# Mutating a nanobody against a DUF2490 protein

Our target was a DUF2490 domain-containing protein from Bacteroidota, possibly just one domain of it: MANPSFSARCKQLILVTIFACLHAITTHAQPSVTSGLLPKLSLSYSLPKGYKLDNSIELRQKLYGKNPFAQGNFAYAYVLTDFNTSLSKSIGNKRSIGVGYTLRISDVGIYHRALQQFTWTKIYKNSSLVNRFASDQTFGPKNSVQLRLRYRALFKIPLSDKNANSNGFYLKLGNEYLGIINSDKDSDIEIRLIPLLGYKINQKAAIEFGLDGRINKIFEKNSSLSIWVNLGFYASFGS

Our starting binder was a nanobody of 112 residues: EVQLVESGGGLVQAGGSLRLSCVASGITANLEWMAWYRQPPGNERDWVATILDDLTAYADSVKGRFTVSRDNAKNTLYLQMNSLEPEDTATYYCWDILRNIWGQGTLVTVSS

Co-folded model of the target and the binder:
């Protein structure tokens, strides 16, 4: 059986994500909605022997919220800041393994997250697909513990035109599925769809702008939808 | 401004080998997403290979015979061509995919 092409895989993942979102909207009485800004700064360091050190800071700022059966309102609220550090190592054959730590500071407390990840990459003629399987464990206030198992597909597609002076634009399409087990509340599933427009400023730096849509509580009466406006700055260093 | 310059082309007998080089000038960082294309006489450009970091993909017609690699210290992309066939006769170009910058090309002629 021939492997599906990049276009076919991308179409399949998008369709599954759209169907899941439509199902949640049509089968639930009324979802809760949260929206706001998710700015990010990410610095990546390439180290000898195939190691890579990634550091990032993300801020989450709420601008809109709607509870089920209530009017929505626009009001600013700080939600959280994440400080992320991860170390990965190339293990050959388009694969890498990594570990990470997140310090999360929020309005309700401080959280600590350990991350383990495995990535494998497919390269096509004019595009790439990075697959990531990951698990994380988050420890929060009052001895709360959360375990997540995650799979993400991340497509990167250049927008360059053969007949024009290129300016380095690309599309980035993320689709992620998370299984969530909590010590102090019901298990959950989260689905993310993350369309971004990127611009490569130079060989070391890029900016990305777009959306991060997330849906939770799919199997509950009132699902939870969040839509974040992403603005990211990425820089890479090292040999 | 980034410029790409290919070299290493020439005349070679069928079954022979050549190594092409693509040197990027005006850059102090590695080239992360690059490709090789070729244009046979009187034909359109055909994809040969793509490299993203250390990851590679090849057209079926060259898989197993051609190898792309990169030397980040020298800002140079290589195409090692083995077991050359007359059908490999073409002008070979390197391409910076994200910047949409092409080199001038280097001619490879494979005689029977």
């Amino acid at each position: 059986m021939a492997n599906p092409s990049f276009s076919a895989r991308c179409k399949q993942l998008i369709l599954v994500t759209i169907f899941a979102c439509l199902h949640a909207i049509t089968t639930h009485a009324q979802p809760s909605v949260t929206s706001g800004l998710l700015p990010k700064l990410s610095l990546s360091y390439s180290l000898p022997k195939g190691y890579k050190l990634d550091n990032s800071i993300e801020l989450r700022q709420k601008l809109y919220g709607k509870n089920p059966f209530a009017q929505g309102n626009f009001a600013y609220a700080y939600v959280l800041t994440d400080f992320n550090t991860s170390l990965s190592k190339s293990i050959g054959n388009k694969r890498s393994i990594g570990v990470g730590y997140t310090l999360r500071i929020s309005d309700v407390g401080i959280y600590h997250r350990a991350l383990q990840q495995f990535t494998w990459t497919k390269i096509y003629k004019n595009s790439s697909l990075v697959n990531r399987f990951a698990s994380d464990q988050t420890f929060g206030p009052k001895n709360s513990v959360q375990l997540r198992l995650r799979y993400r597909a991340l497509f990167k597609i250049p927008l360059s035109d053969k007949n024009a002076n290129s300016n380095g634009f690309y599309l980035k399409l993320g689709n992620e599925y998370l299984g969530i087990i909590n010590s102090d509340k019901d298990s959950d599933i989260e689905i993310r769809l993350i369309p971004l427009l990127g611009y490569k400023i130079n060989q070391k730096a890029a900016i990305e702008f777009g959306l991060d849509g997330r849906i939770n509580k799919i199997f509950e009466k009132n699902s939870s939808l969040s839509i974040w406006v992403n603005l990211g700055f990425y820089a890479s260093f090292g040999s | 401004e980034v410029q790409l310059v290919e070299s290493g082309g020439g005349l070679v007998q069928a079954g022979g080998s050549l190594r092409l080089s693509c040197v990027a000038s005006g850059i102090t960082a590695n080239l992360e997403w690059m490709a090789w294309y070729r244009q046979p006489p009187g034909n359109e450009r055909d994809w040969v290979a793509t490299i993203l970091d250390d990851l590679t993909a090849y057209a079926d017609s060259v898989k197993g015979r051609f190898t792309v690699s990169r030397d980040n210290a020298k800002n140079t992309l290589y195409l090692q061509m083995n077991s050359l066939e007359p059908e490999d006769t073409a002008t070979y170009y390197c391409w910076d995919i994200l910047r949409n910058i092409w080199g001038q090309g280097t001619l490879v002629t494979v005689s029977s």

Numbering runs sequentially along each chain, not by an antibody scheme. All structures and binding outcomes here were computed, and none was measured.

Let's look at the site, a mix of strands and loops. The binder's CDR2 gathered around target Ile123, CDR1 reached target Ser127, Lys156, Pro158 and Lys200, and CDR3 lay against target Pro158, Tyr170 and the loop between them. Each mutant was made from, and compared with, the best design so far.

## 1. W33V

We begin in CDR1, where W33V was predicted to impair binding severely. Binder Trp33 had rested against target Ser127, Lys156 and Pro158, and with valine no reliable pose emerged. A short, branched side chain probably could not cover the same surface.

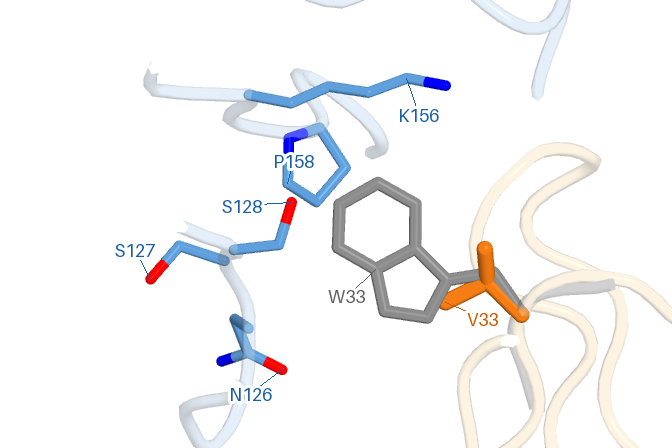
W33V laid onto the earlier pose, with the old side chain gray, the new one orange and target residues, including Ser127, Lys156 and Pro158, blue. In every panel, a dashed line is a polar contact in that particular model; the discussion ignores those that don't recur across predictions.

## 2. W33L+N100G

W33L+N100G was predicted to impair binding greatly. Besides losing the tryptophan, the binder gave up CDR3's Asn100, which had touched target Ser160 and hydrogen-bonded to the Asp161 backbone. The pose became uncertain, and the two effects could not be separated.

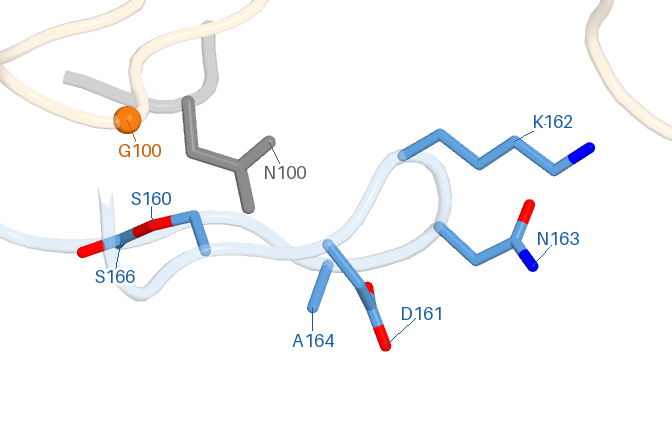
N100G, with target residues including Ser160 and Asp161.

## 3. N30G+I97G

For N30G+I97G, the prediction was sharply impaired binding. In CDR1, Asn30 had only grazed target Gln203, while CDR3's Ile97 had packed against target Pro158 and hydrogen-bonded through its backbone to Ser160. The mutant had no dependable pose, perhaps because the glycines removed packing and loosened both loops.

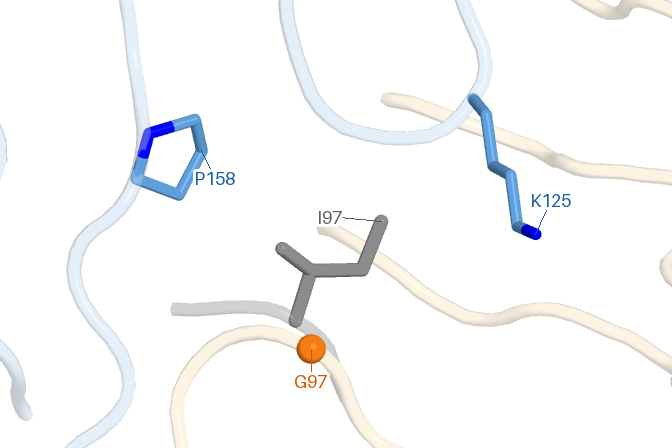
I97G, with target Lys125 and Pro158.

## 4. L31T+W33S

The CDR1 pair L31T+W33S was predicted to impair binding heavily. Binder Leu31 had hardly reached target Gln203, so exchanging the well-packed Trp33 for a small polar serine seemed the likelier cause. That remained an inference, since L31T was never tried alone and the pose was unresolved.

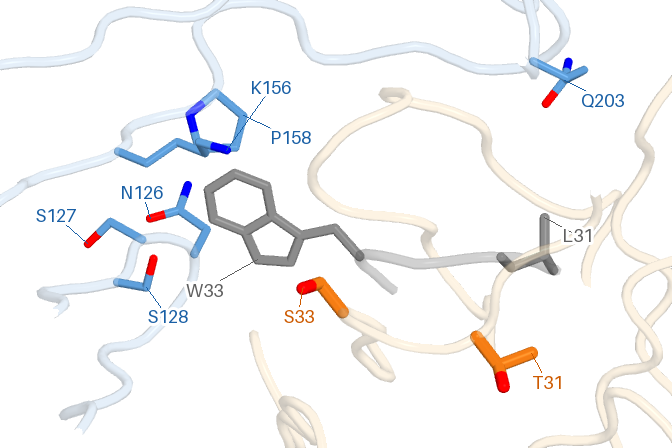
L31T+W33S, with target residues including Ser127, Lys156, Pro158 and Gln203.

## 5. I27L

I27L was predicted to leave binding essentially unchanged. Neither side chain at this CDR1 position kept up a contact with the target, which may explain why a conservative swap was tolerated. It was not carried forward.

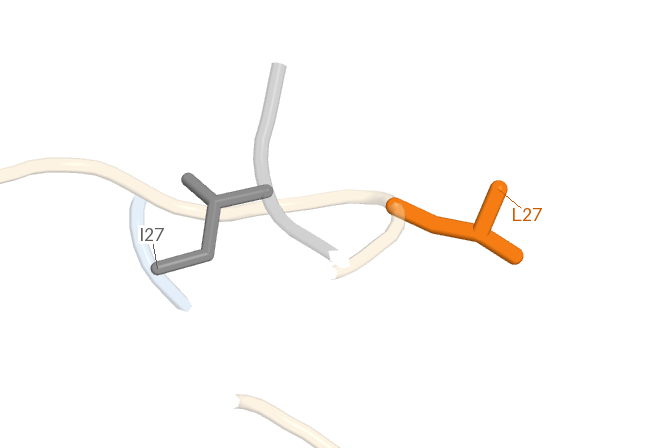
I27L, with the old binder laid onto the new pose and no target residue near enough to draw.

## 6. W33F

With W33F, binding was predicted to be greatly impaired. Phenylalanine kept an aromatic ring where Trp33 had met target Ser127, Lys156 and Pro158, yet the binder could not be placed reliably. The size and shape of tryptophan's double ring apparently mattered too.

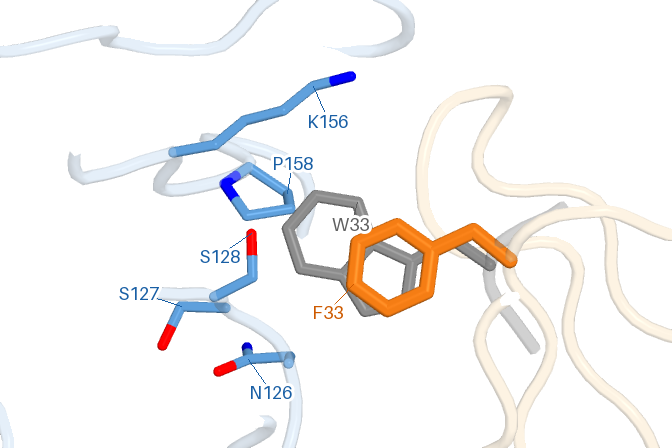
W33F, with target residues including Ser127, Lys156 and Pro158.

## 7. L55S

Over in CDR2, L55S was predicted to impair binding. Leucine had touched target Lys94, Thr121 and Ile123, and serine lost Thr121. Binder Asn100 gained packing and a hydrogen bond with target Asn167, but this seemingly did not make up for the lost nonpolar surface.

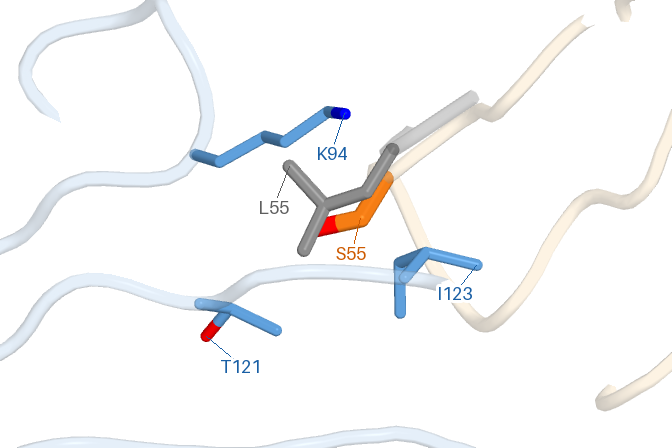
L55S, with target Lys94, Thr121 and Ile123.

## 8. E32Q

Impaired binding was the prediction for E32Q. In CDR1, Glu32 had formed salt bridges with target Lys156 and Lys200, whereas glutamine held no lasting contact. Notice that the two side chains are nearly the same size, which pointed to the negative charge as the useful feature.

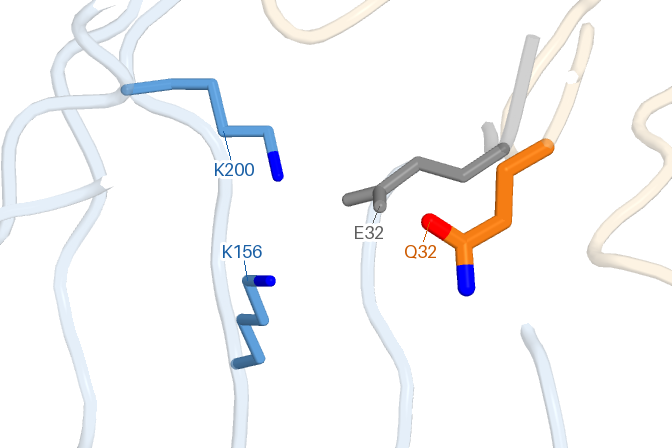
E32Q, with target Lys156 and Lys200.

## 9. D96N

D96N, in CDR3, was predicted to impair binding severely, and it left the pose in doubt. The contacts did not explain this, since Asp96 had no consistent partner on the target. It may have helped shape its own loop.

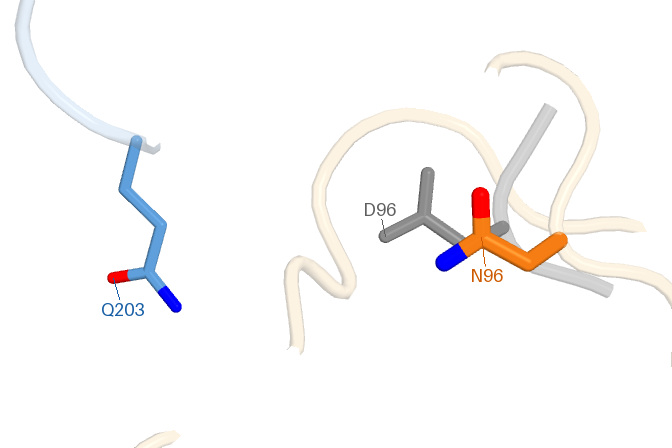
D96N, with target Gln203.

## 10. W95F

Next door, W95F was predicted to impair binding by a wide margin. Binder Trp95 had merely brushed target Asn126, too little to explain why phenylalanine gave no trustworthy pose. Perhaps the larger ring supported the base of CDR3.

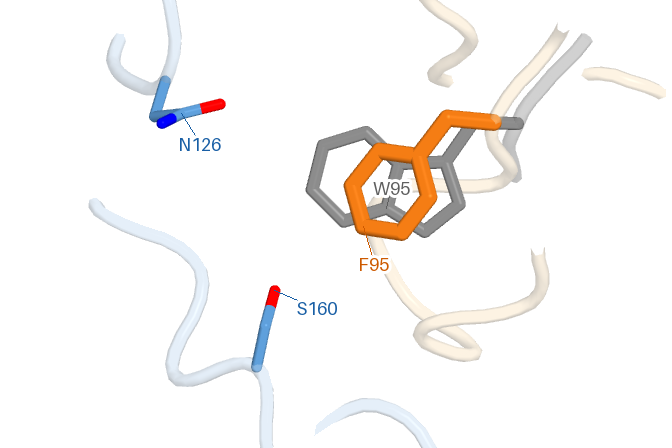
W95F, with target Asn126 and Ser160.

## 11. A57M

A57M was predicted to impair binding sharply. The methyl group of Ala57, in CDR2, had sat against target Ile123. No clear pose emerged with methionine, whose long side chain may have crowded that spot.

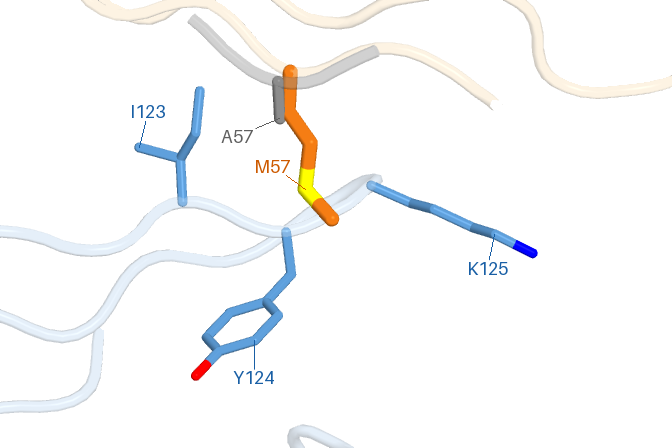
A57M, with target Ile123, Tyr124 and Lys125.

## 12. T50R+N100F

Together, T50R+N100F were predicted to impair binding greatly. In CDR2, Thr50 had touched target Ile123 and hydrogen-bonded to the Lys125 backbone, while binder Asn100 had engaged target Ser160 and Asp161. Either bulky replacement could have disrupted these close contacts, but the pose was too uncertain to tell.

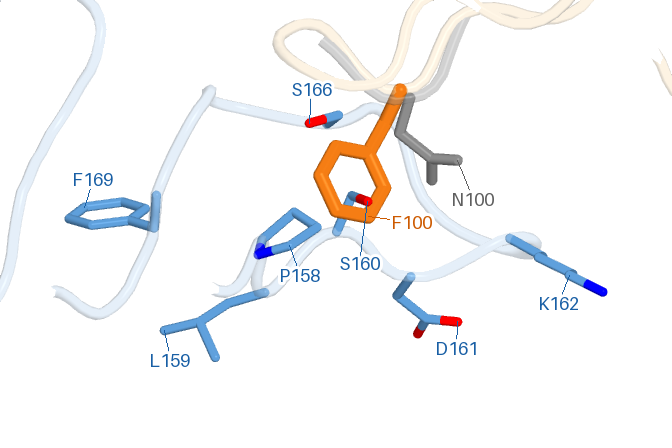
N100F laid onto the earlier pose, with target residues including Pro158, Ser160 and Asp161.

## 13. A57L

For A57L, binding was predicted to be severely impaired. Like methionine, leucine gave no reliable pose when it replaced the alanine facing target Ile123. Both are hydrophobic, so limited room was the simplest reading.

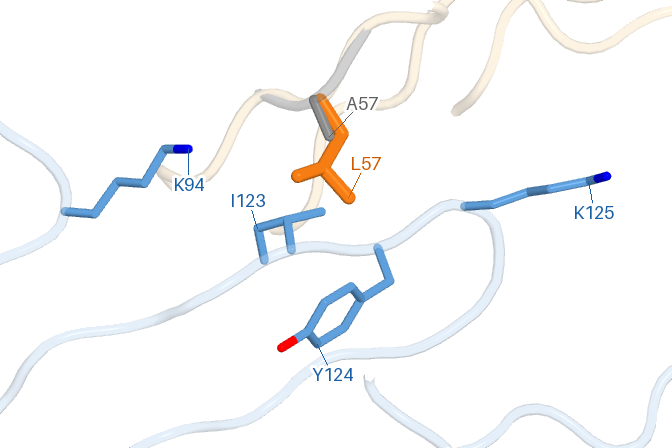
A57L laid onto the earlier pose, with target Lys94, Ile123, Tyr124 and Lys125.

## 14. L98T+R99G

Back in CDR3, L98T+R99G was predicted to impair binding heavily. Leu98 had nestled against target Pro158, Tyr170 and Lys200, with a hydrogen bond between its backbone and that of Gly168. Binder Arg99 had only skimmed target Asn202. The mutant could not be placed with confidence, and lost packing, a looser loop or both may have been responsible.

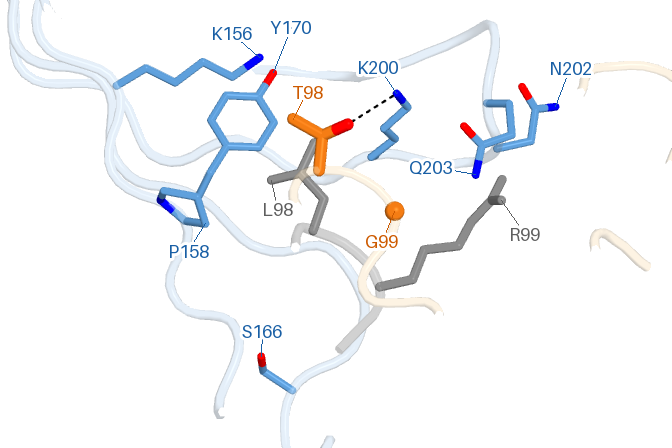
L98T+R99G, with target residues including Pro158, Tyr170, Lys200 and Asn202.

## 15. L98F

L98F was predicted to improve binding, and this mutant became the best design so far. Phenylalanine kept leucine's contacts, added packing against target Gly168 and hydrogen-bonded through its backbone to target Ser160. Its broad ring probably fitted the surface by Pro158 and Tyr170 more fully.

Elsewhere, binder Trp33 gained contact with target Ser128, while binder Glu32 lost its salt bridge to target Lys156 and binder Thr50 its packing against target Ile123.

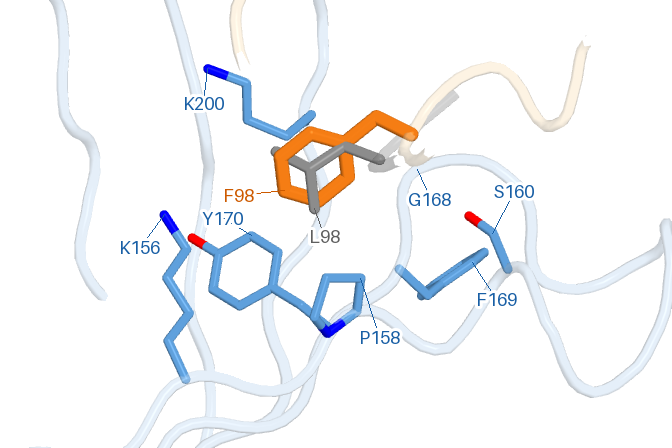
L98F, with target residues including Pro158, Ser160, Gly168, Tyr170 and Lys200.

## 16. I97L+N100G

Added on top of L98F, I97L+N100G was predicted to improve binding, and both mutations were carried forward. Binder Leu97 kept isoleucine's contacts with target Pro158 and Ser160. Binder Asn100 had by now been touching target Ser160 and hydrogen-bonding to Asn167, whereas glycine only grazed that loop.

These contacts did not explain the gain. CDR3 may have settled more comfortably, but neither mutation could be credited alone.

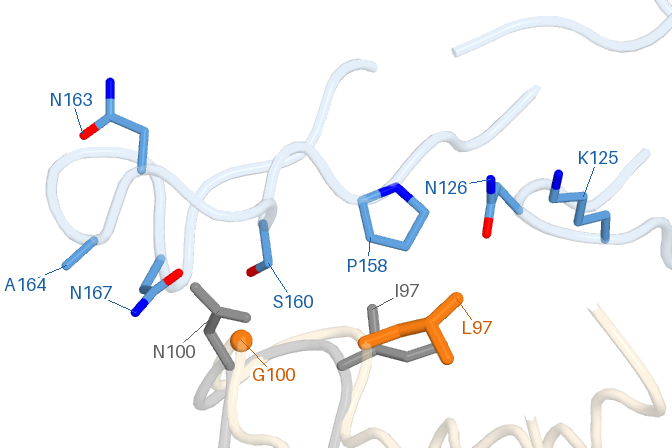
I97L+N100G, with target residues including Pro158, Ser160 and Asn167.

## 17. F98P

F98P was predicted to impair binding and was not kept. Proline lost the packing against target Pro158, Tyr170 and Lys200, and the hydrogen bonds to Ser160 and Gly168 gave way to glancing contact. Binder Glu32 also lost its salt bridge to target Lys200. Proline has neither an aromatic ring nor a backbone NH, and both absences plausibly hurt.

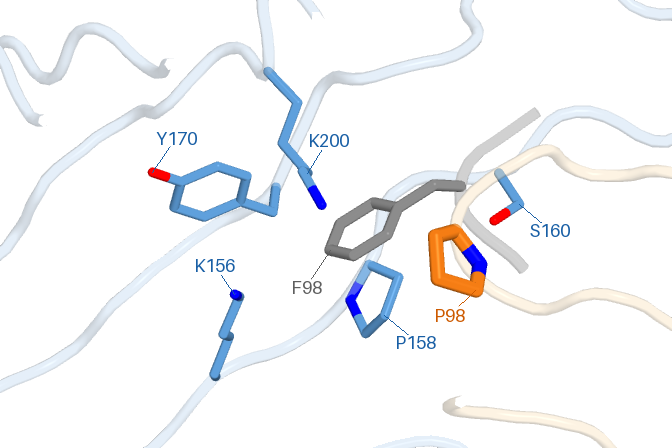
F98P, with target residues including Pro158, Ser160, Tyr170 and Lys200.

## The final design and what this target wants

The best design overall carried I97L+L98F+N100G: EVQLVESGGGLVQAGGSLRLSCVASGITANLEWMAWYRQPPGNERDWVATILDDLTAYADSVKGRFTVSRDNAKNTLYLQMNSLEPEDTATYYCWDLFRGIWGQGTLVTVSS

It was predicted to bind far better than the start, with moderate confidence in the modelled interface.

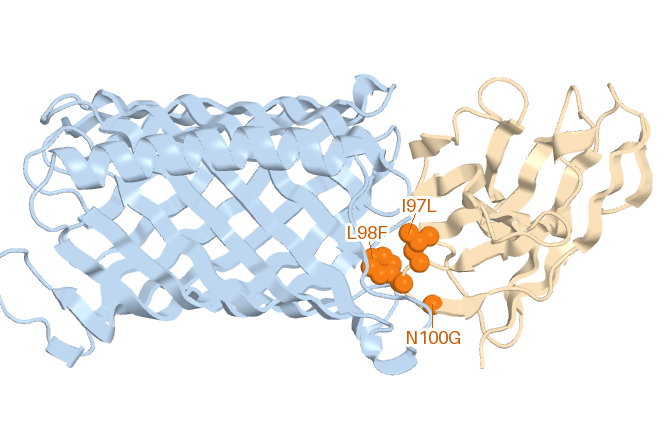
The whole final complex, with the target pale blue, the binder pale orange and the side chains changed by I97L+L98F+N100G as orange spheres.

So what should you take away? The predictions favored large aromatics around target Pro158: binder Trp33, reaching target Ser127, Ser128 and Lys156, and binder Phe98, reaching target Tyr170 and Lys200 while its backbone bonded to Ser160 and Gly168. Nearby, they favored binder Leu97 and Gly100 as a pair, and a negative charge at binder position 32 facing target Lys200. Around target Ile123, they preferred a hydrophobic leucine at binder position 55 and a small alanine at 57.

On the binder, they argued against shrinking Trp33, neutralizing Glu32, enlarging Ala57, or placing serine at 55 or proline at 98. They also favored keeping Trp95 and Asp96, where even conservative mutations were predicted to be very costly despite little initial contact with the target.